Ranking minibinder variants against an FCD domain-containing protein

Target, an FCD domain-containing protein from Parasutterella: MMNELSVIPFVIQRLTPAIQAPMRELVQDIRLYAEDPLKADALLMEFHLLMLHSCGNRVMKVFAGVVRTYFKSTKHLIKEKPKEFFEKRADLCEKLLASLKNKELNSAALILTEMIEVKDGQ

Starting design, an 88-residue minibinder: SKKEKSLKELKEIVEEMYEALNEIKKLLKKGKVDEEDKEAFKFFIKVIKKIIEEFKSGKYDKEQLKMRDEIIDVLNEIKDYLIKQSKN

A model of the two together, with the target as the first chain:
């Protein structure tokens, strides 16, 4: 819990309407393309990268590379995921965005933790 | 599987991870590690461990395994460096 909170204040502070609009668009696009796993997964990656870039922390720059590596490493597994997997991910992204807009640190931290821990639909 | 494309992607990942290792070392040499940094390290360590497990559980042919193993080695080096720095 405490570890995930280190970046959320920076994201909350820098989450402008100019950044929120494309994040909302990405959530909608993930849902729209949920039956296309590779496209939905790429949109999910873009959502997380946009969030990380908004925090402005240079340590998170190294983390962005790790995020890209994660998505590249799982591409072949993503082809097999059903649309429900991506719909769940979009729901989590939407809740995360709402929590960040409303400055709900604990809620945002819990959602981020769940996103990291979710693998194969259980 | 897409053998030719995957091998190229694995090589690019190796290079990106070495670059990440170099960048984090440069970053931490320039400033004191504070408590916010240590919290971020704990988060990075968790994510890196999940990535290592994904590479370990993936299906790779003979040529890909060399790159897969090198990626895991660099990820472990980053993880171990962050663990060491979090104890200072």
């Amino acid at each position: 819990m405490m570890n995930e909170l280190s970046v959320i204040p920076f994201v909350i502070q820098r989450l402008t309407p100019a950044i929120q609009a494309p994040m909302r668009e990405l959530v909608q696009d993930i849902r729209l393309y949920a039956e296309d796993p590779l496209k939905a997964d790429a949109l999910l990656m873009e959502f997380h990268l946009l969030m990380l870039h908004s925090c402005g922390n240079r340590v998170m720059k190294v983390f962005a590379g790790v995020v890209r590596t994660y998505f590249k490493s799982t591409k072949h597994l993503i082809k097999e995921k059903p649309k429900e997997f991506f719909e769940k991910r979009a729901d989590l992204c939407e809740k995360l965005l709402a929590s960040l807009k409303n400055k709900e640190l604990n809620s945002a931290a819990l959602i981020l933790t769940e996103m990291i821990e979710v693998k194969d639909g259980q | 599987s897409k053998k030719e494309k995957s091998l190229k992607e694995l090589k690019e990942i190796v290079e990106e991870m070495y670059e990440a290792l170099n960048e984090i070392k440069k970053l931490l040499k320039k400033g004191k590690v504070d408590e916010e940094d240590k919290e971020a390290f704990k988060f990075f360590i968790k994510v890196i461990k999940k990535i290592i497990e994904e590479f370990k559980s993936g299906k790779y042919d003979k040529e890909q395994l060399k790159m897969r193993d090198e990626i895991i080695d660099v990820l472990n080096e980053i993880k171990d460096y962050l663990i060491k720095q979090s104890k200072n």

The site is mostly helical. Target Val59, Met60, Val62, Phe63, Gly65 and Val66 form a largely nonpolar surface, with Asn57 and Arg58 at one end and Thr69, Tyr70, Lys72 and Ser73 at the other. Residues near both termini of the target complete the site, which the binder meets with its helices 1 and 2. Every structure and binding effect here is a computed estimate that only experiments could confirm.

Each trial mutates the best binder so far, the incumbent, and is compared with it. The starting design is the first incumbent.

Q: What does Y60T, in a binder loop, do to the starting design?

A: The predicted effect is negative, and the mutation is dropped. Binder Tyr60 makes no consistent contact with the target, yet the Thr60 variant cannot be placed reliably on the site. The contacts do not explain this, though the ring may support the binder's own structure.

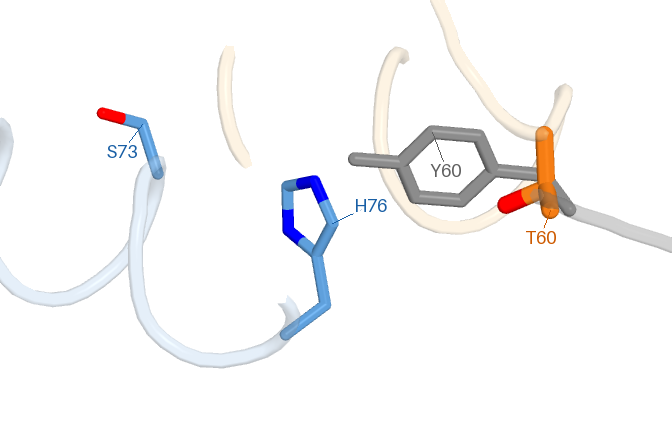
Y60T is shown with the old side chain in gray, the new one in orange, and target Ser73 and His76 in blue. Dashes in these pictures mark polar contacts in a single prediction; the text goes by what most predictions agree on, which may be fewer bonds.

Q: How does M17F, in helix 1, fare?

A: Its predicted effect is positive, so this variant becomes the incumbent. Binder Met17 lies against target Gly65 and Thr69, whereas Phe17 lies against Val66 and Thr69. A rigid ring probably covers the nonpolar valine better than a flexible methionine does. Nearby, binder Glu16 gains a hydrogen bond to target Thr69, although binder Glu9 loses its salt bridge to target Lys75.

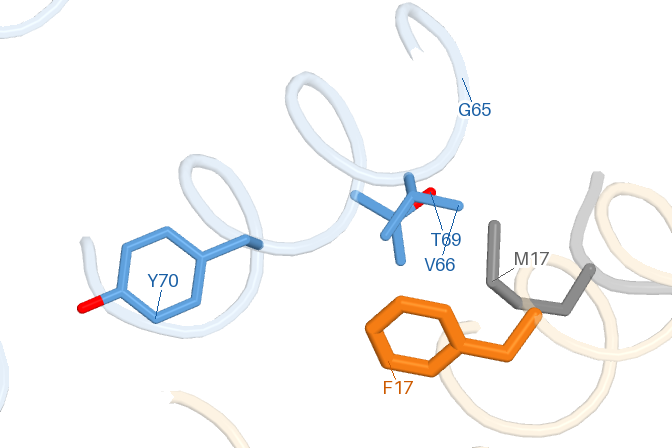
M17F is shown with target Gly65, Val66, Thr69 and Tyr70.

Q: What follows from F55P, in helix 2?

A: The predicted effect is strongly negative, and Phe55 stays. Its ring rests on target Ser73, while the proline variant has no dependable binding position. Proline removes the ring and also lacks the backbone NH used in helical hydrogen bonds, so lost packing, a distorted helix or both could be responsible.

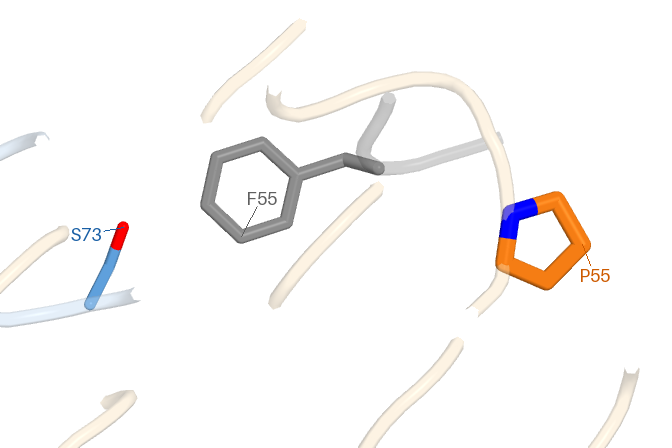
F55P is shown beside target Ser73, with the variant overlaid on the earlier design's pose.

Q: How does L28F, in helix 1, compare with the incumbent?

A: It is predicted to be about neutral and is not kept. Binder Leu28 only grazes target Arg58 and Val59, and Phe28 does the same. The position seems to lie at the rim, where a larger side chain finds little more to cover.

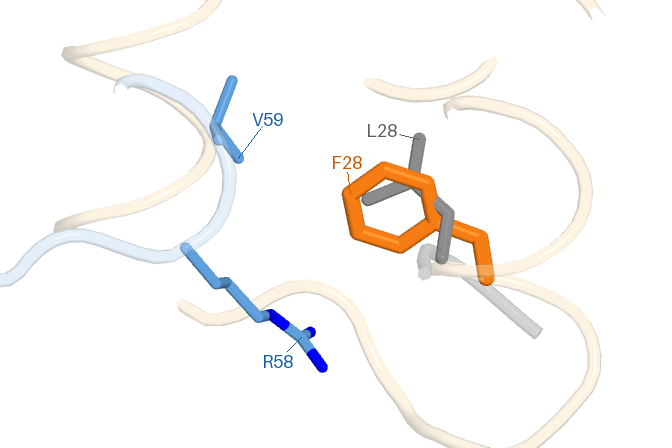
L28F is shown with target Arg58 and Val59.

Q: What is the result of F43E, in helix 2?

A: This trial has a negative predicted effect, leaving the incumbent in place. Binder Phe43 nestles against target Leu5, Val7 and Met60, but Glu43 merely brushes Asn3 and Met60. A carboxylate is costly to remove from water and is probably a poor substitute for a ring among these nonpolar side chains.

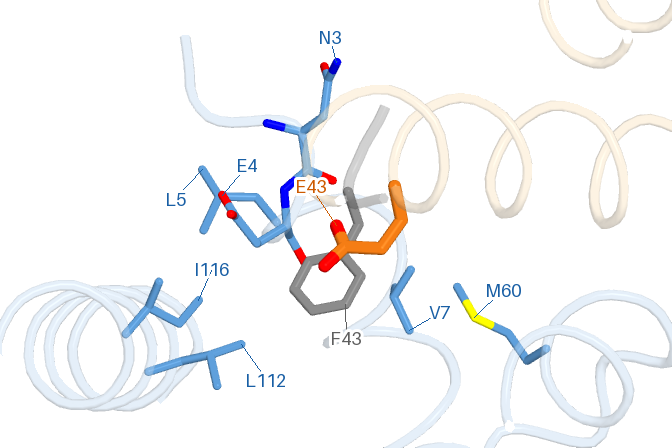
F43E is shown among target residues including Asn3, Leu5, Val7 and Met60.

Q: What happens with E39K/F55S, both in helix 2?

A: Together they have a large negative predicted effect, and neither is kept. In the incumbent, binder Glu39 touches and hydrogen-bonds to target Ser6, and binder Phe55 meets target Ser73. The variant has no trustworthy placement. Position 55 has now lost its ring in two poor variants, which is suggestive, but this trial cannot separate that loss from the charge reversal at 39.

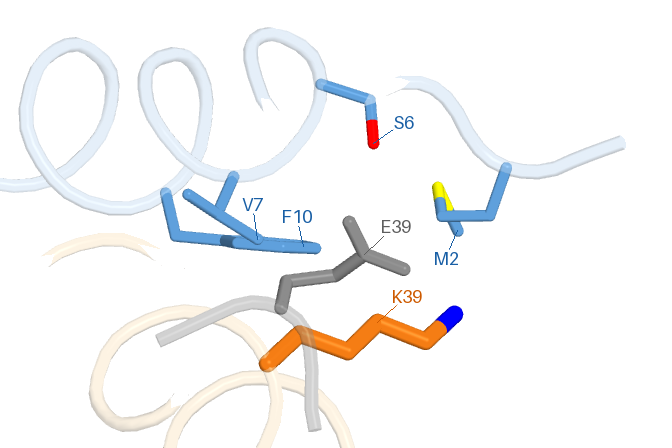
E39K is shown with target Met2, Ser6, Val7 and Phe10.

Q: What does L28Y do in helix 1?

A: The predicted effect is roughly neutral, so Leu28 remains. Binder Tyr28 sits more fully against target Arg58 and Val59 than leucine does. However, neighboring binder Leu27 loses its backbone hydrogen bond to target Arg58 and its contact with Val59. The gains and losses plausibly cancel.

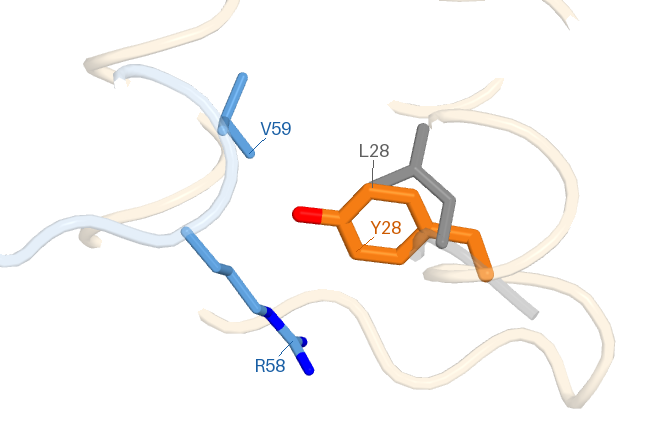
L28Y is shown beside target Arg58 and Val59.

Q: How does the design respond to F44I, in helix 2?

A: The predicted effect is positive, and Ile44 joins Phe17 in the incumbent. Binder Phe44 contacts target Leu52, Val59, Met60 and Phe63, and Ile44 keeps all but Leu52. Meanwhile, binder Glu23 comes against target Val62, and binder Ile24 against target Val59. The smaller side chain, still hydrophobic, may let both helices settle better onto the surface.

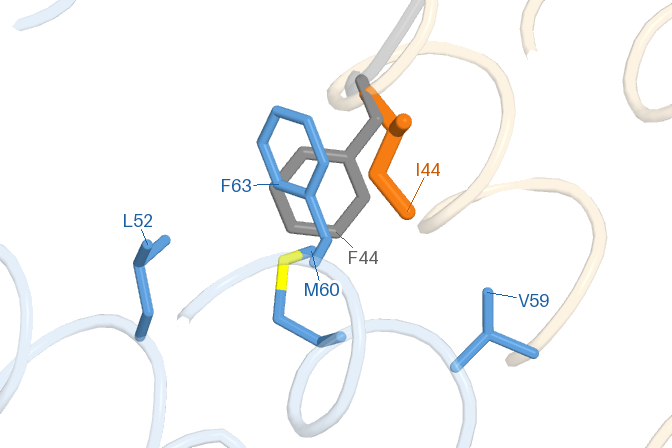
F44I is shown with target Leu52, Val59, Met60 and Phe63.

Q: Where does F17V, in helix 1, rank?

A: With a negative predicted effect, it falls below the incumbent. Binder Phe17 spans target Val66 and Thr69, while Val17 reaches only Val66, and binder Glu16 loses its hydrogen bond to target Thr69. Since phenylalanine outranks both methionine and valine, the position appears to favor a side chain that covers both target residues.

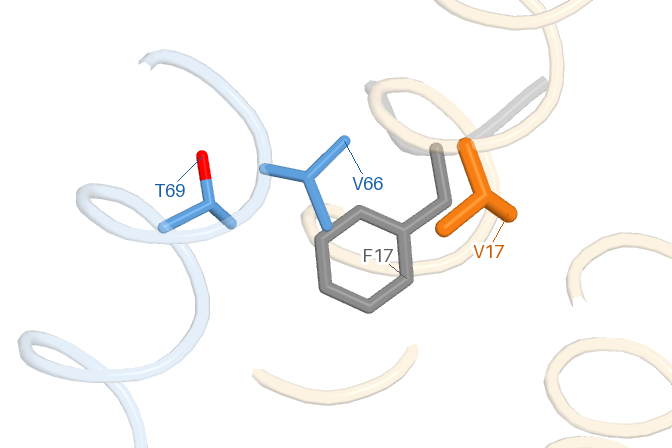
F17V is shown with target Val66 and Thr69.

Q: What comes of L28G, in helix 1?

A: The mutation has a negative predicted effect and is set aside. In this incumbent, binder Leu28 leans on target Val59, whereas Gly28 holds no lasting contact. Binder Ile24 also loses touch with that valine. Given the neutral results for phenylalanine and tyrosine, several sizeable side chains seem acceptable, while glycine offers no packing and may loosen the helix.

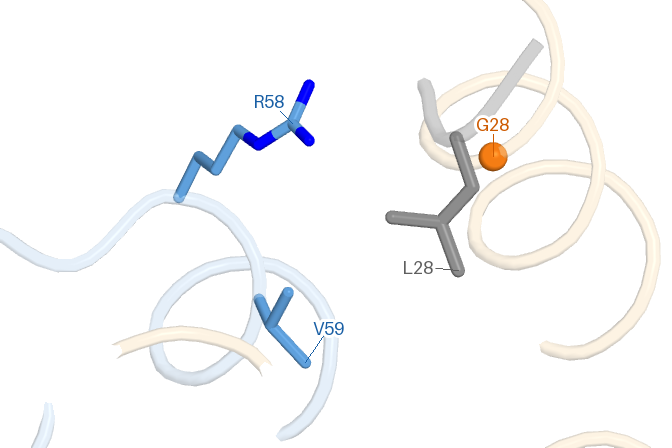
L28G is shown next to target Arg58 and Val59.

Q: What is the effect of K42L, in helix 2?

A: It is predicted to be strongly negative, so Lys42 is retained. That lysine makes only glancing contact with target Asn3, yet the leucine variant cannot be positioned with confidence. So slight a contact does not account for the result. The charge might matter within the binder, but that is conjecture.

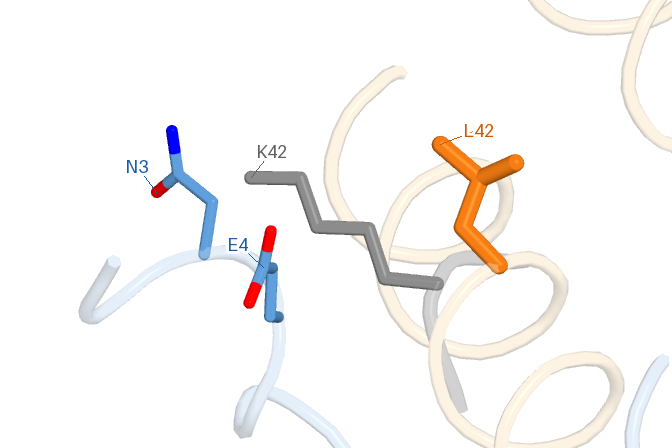
K42L is shown with target Asn3 and Glu4.

Q: How does F43N, in helix 2, turn out?

A: The predicted effect is negative by a wide margin, and the incumbent stands. Binder Phe43 here fits against target Val7, Leu52 and Met60, while Asn43 only skims Glu4, Leu5 and Val7. Both glutamate and uncharged asparagine fare worse than phenylalanine, so the likely shared problem is the loss of a large hydrophobic group.

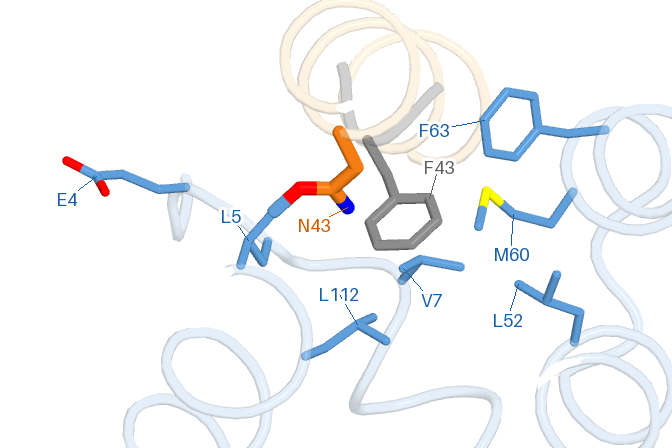
F43N is shown among target residues including Glu4, Leu5, Val7, Leu52 and Met60.

Q: What does A20Y/G31K do, in helix 1 and the loop after it?

A: The pair has a positive predicted effect, and both mutations enter the incumbent. Binder Ala20 scarcely reaches target Val62 and Val66. Tyr20 covers target Val62, Gly65 and Val66, and hydrogen-bonds to Thr69 and the backbone of Gly65. Because glycine has no side chain, it probably leaves room for the ring.

Binder Gly31 only brushes target Arg58, whereas Lys31 hydrogen-bonds to it through its own backbone. The tyrosine's contacts are more extensive, but neither mutation is tried alone, so the credit belongs to the pair.

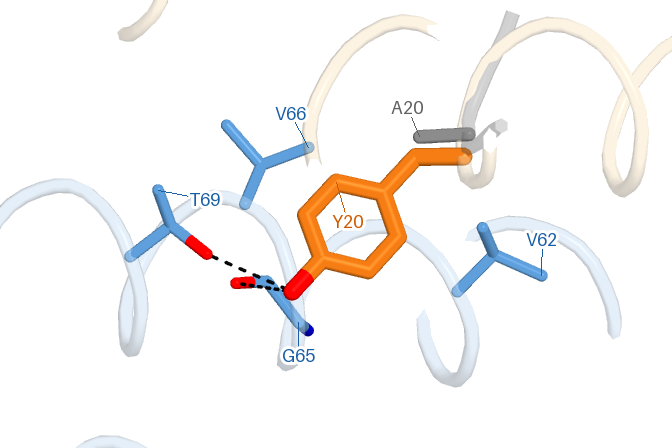
A20Y is shown with target Val62, Gly65, Val66 and Thr69.

Q: How does D37W, in helix 2, compare?

A: Its predicted effect is negative, and Asp37 stays. The aspartate hydrogen-bonds to target Asn57 and forms a salt bridge with target Arg58. Trp37 trades these for packing against target Asn57 and Val59, and the backbones of binder Leu27, Lys31 and Lys32 lose their hydrogen bonds to Arg58. This suggests that the aspartate holds the arginine where the binder's backbone can engage it.

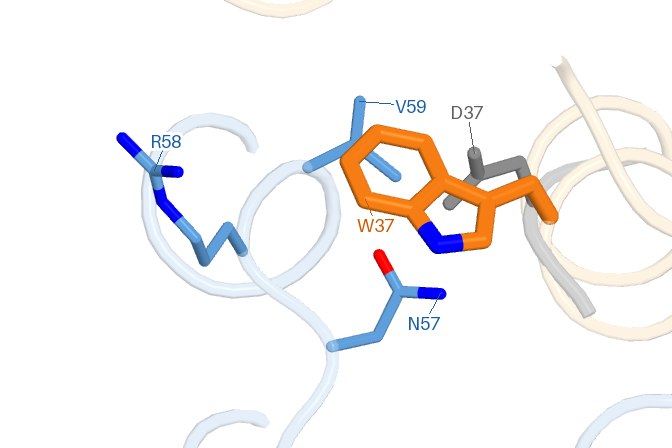
D37W is shown with target Asn57, Arg58 and Val59.

Q: What results from S6E/I13V, both in helix 1?

A: Little change is predicted, and neither mutation is carried forward. Binder position 6 has no persistent target contact as either serine or glutamate. Binder Ile13 touches target Thr69 and Ser73, while Val13 keeps only Thr69. The reach to Ser73 appears dispensable, unless the two mutations offset each other.

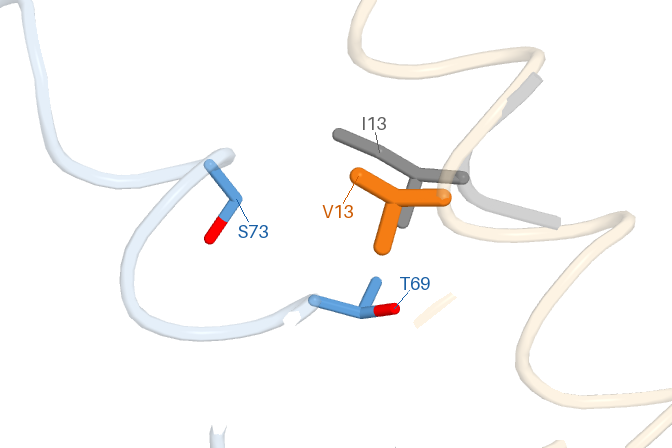
I13V is shown with target Thr69 and Ser73.

Q: What does E54H do in helix 2?

A: The predicted effect is close to neutral, so Glu54 remains. The glutamate lies against target Tyr70 and Asp120 and hydrogen-bonds to the Asp120 backbone, at the price of bringing two negative charges together. His54 instead contacts target Tyr70 and Thr74. Relief from repulsion may balance the lost hydrogen bond.

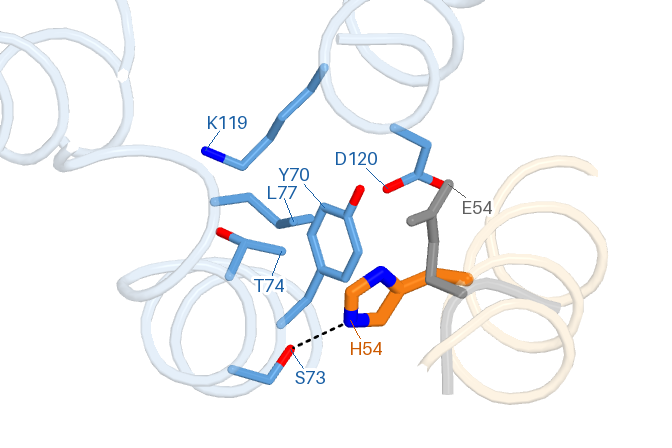
E54H is shown among target residues including Tyr70, Thr74 and Asp120.

Q: How does L27V/K31N, in helix 1 and the adjoining loop, fare?

A: The pair is predicted to be about neutral, and the incumbent is unchanged. Binder Val27 rests against target Arg58 just as Leu27 does, and both mutated positions keep their backbone hydrogen bonds to that arginine. Bonds made by the main chain can survive a change of side chain, which probably explains the tolerance.

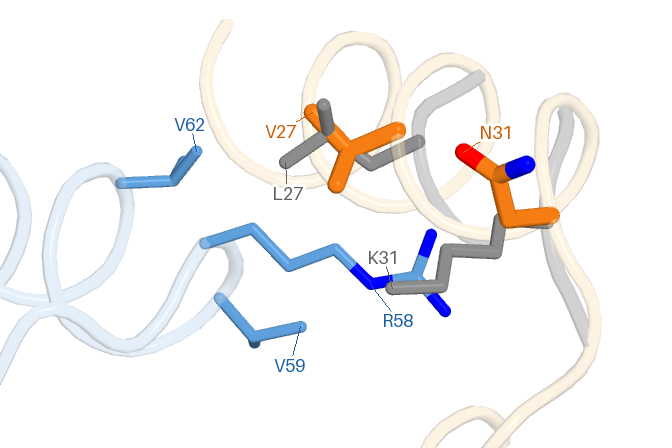
L27V/K31N is shown with target Arg58, Val59 and Val62.

The best design overall carries M17F/A20Y/G31K/F44I. It ranks far above the start in the predictions, and its interface is modelled with confidence.

Its sequence is: SKKEKSLKELKEIVEEFYEYLNEIKKLLKKKKVDEEDKEAFKFIIKVIKKIIEEFKSGKYDKEQLKMRDEIIDVLNEIKDYLIKQSKN

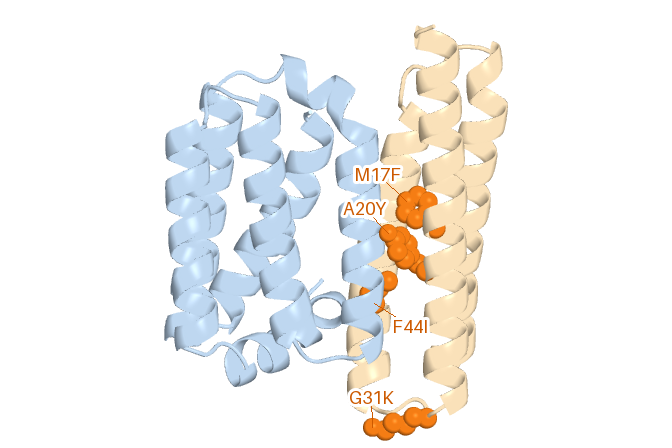
The whole final complex is shown with the target in pale blue, the binder in pale orange, and side chains that differ from the start as orange spheres.

Against this target, the predictions favor hydrophobic side chains sized to their positions. On binder helix 1, that means phenylalanine at 17, across target Val66 and Thr69, and tyrosine at 20, over target Gly65, though the tyrosine is assessed only together with Lys31. On helix 2, they favor a large nonpolar residue at 43, against target Val7 and Met60, and isoleucine over phenylalanine at 44, against target Val59, Met60 and Phe63.

Around this core, the predictions favor binder Asp37 paired with target Asn57 and Arg58, with backbone hydrogen bonds to that arginine from binder positions 27, 31 and 32. Binder Phe55, on target Ser73, also appears worth keeping. Positions 6, 13, 27, 31 and 54 accept some substitution with little predicted change, and 28 accepts aromatic rings.

The predictions weigh against a polar residue at binder position 43, valine at 17, glycine at 28, tryptophan at 37 and proline at 55. They also favor keeping binder Lys42 and Tyr60, even though these residues make little or no contact with the target.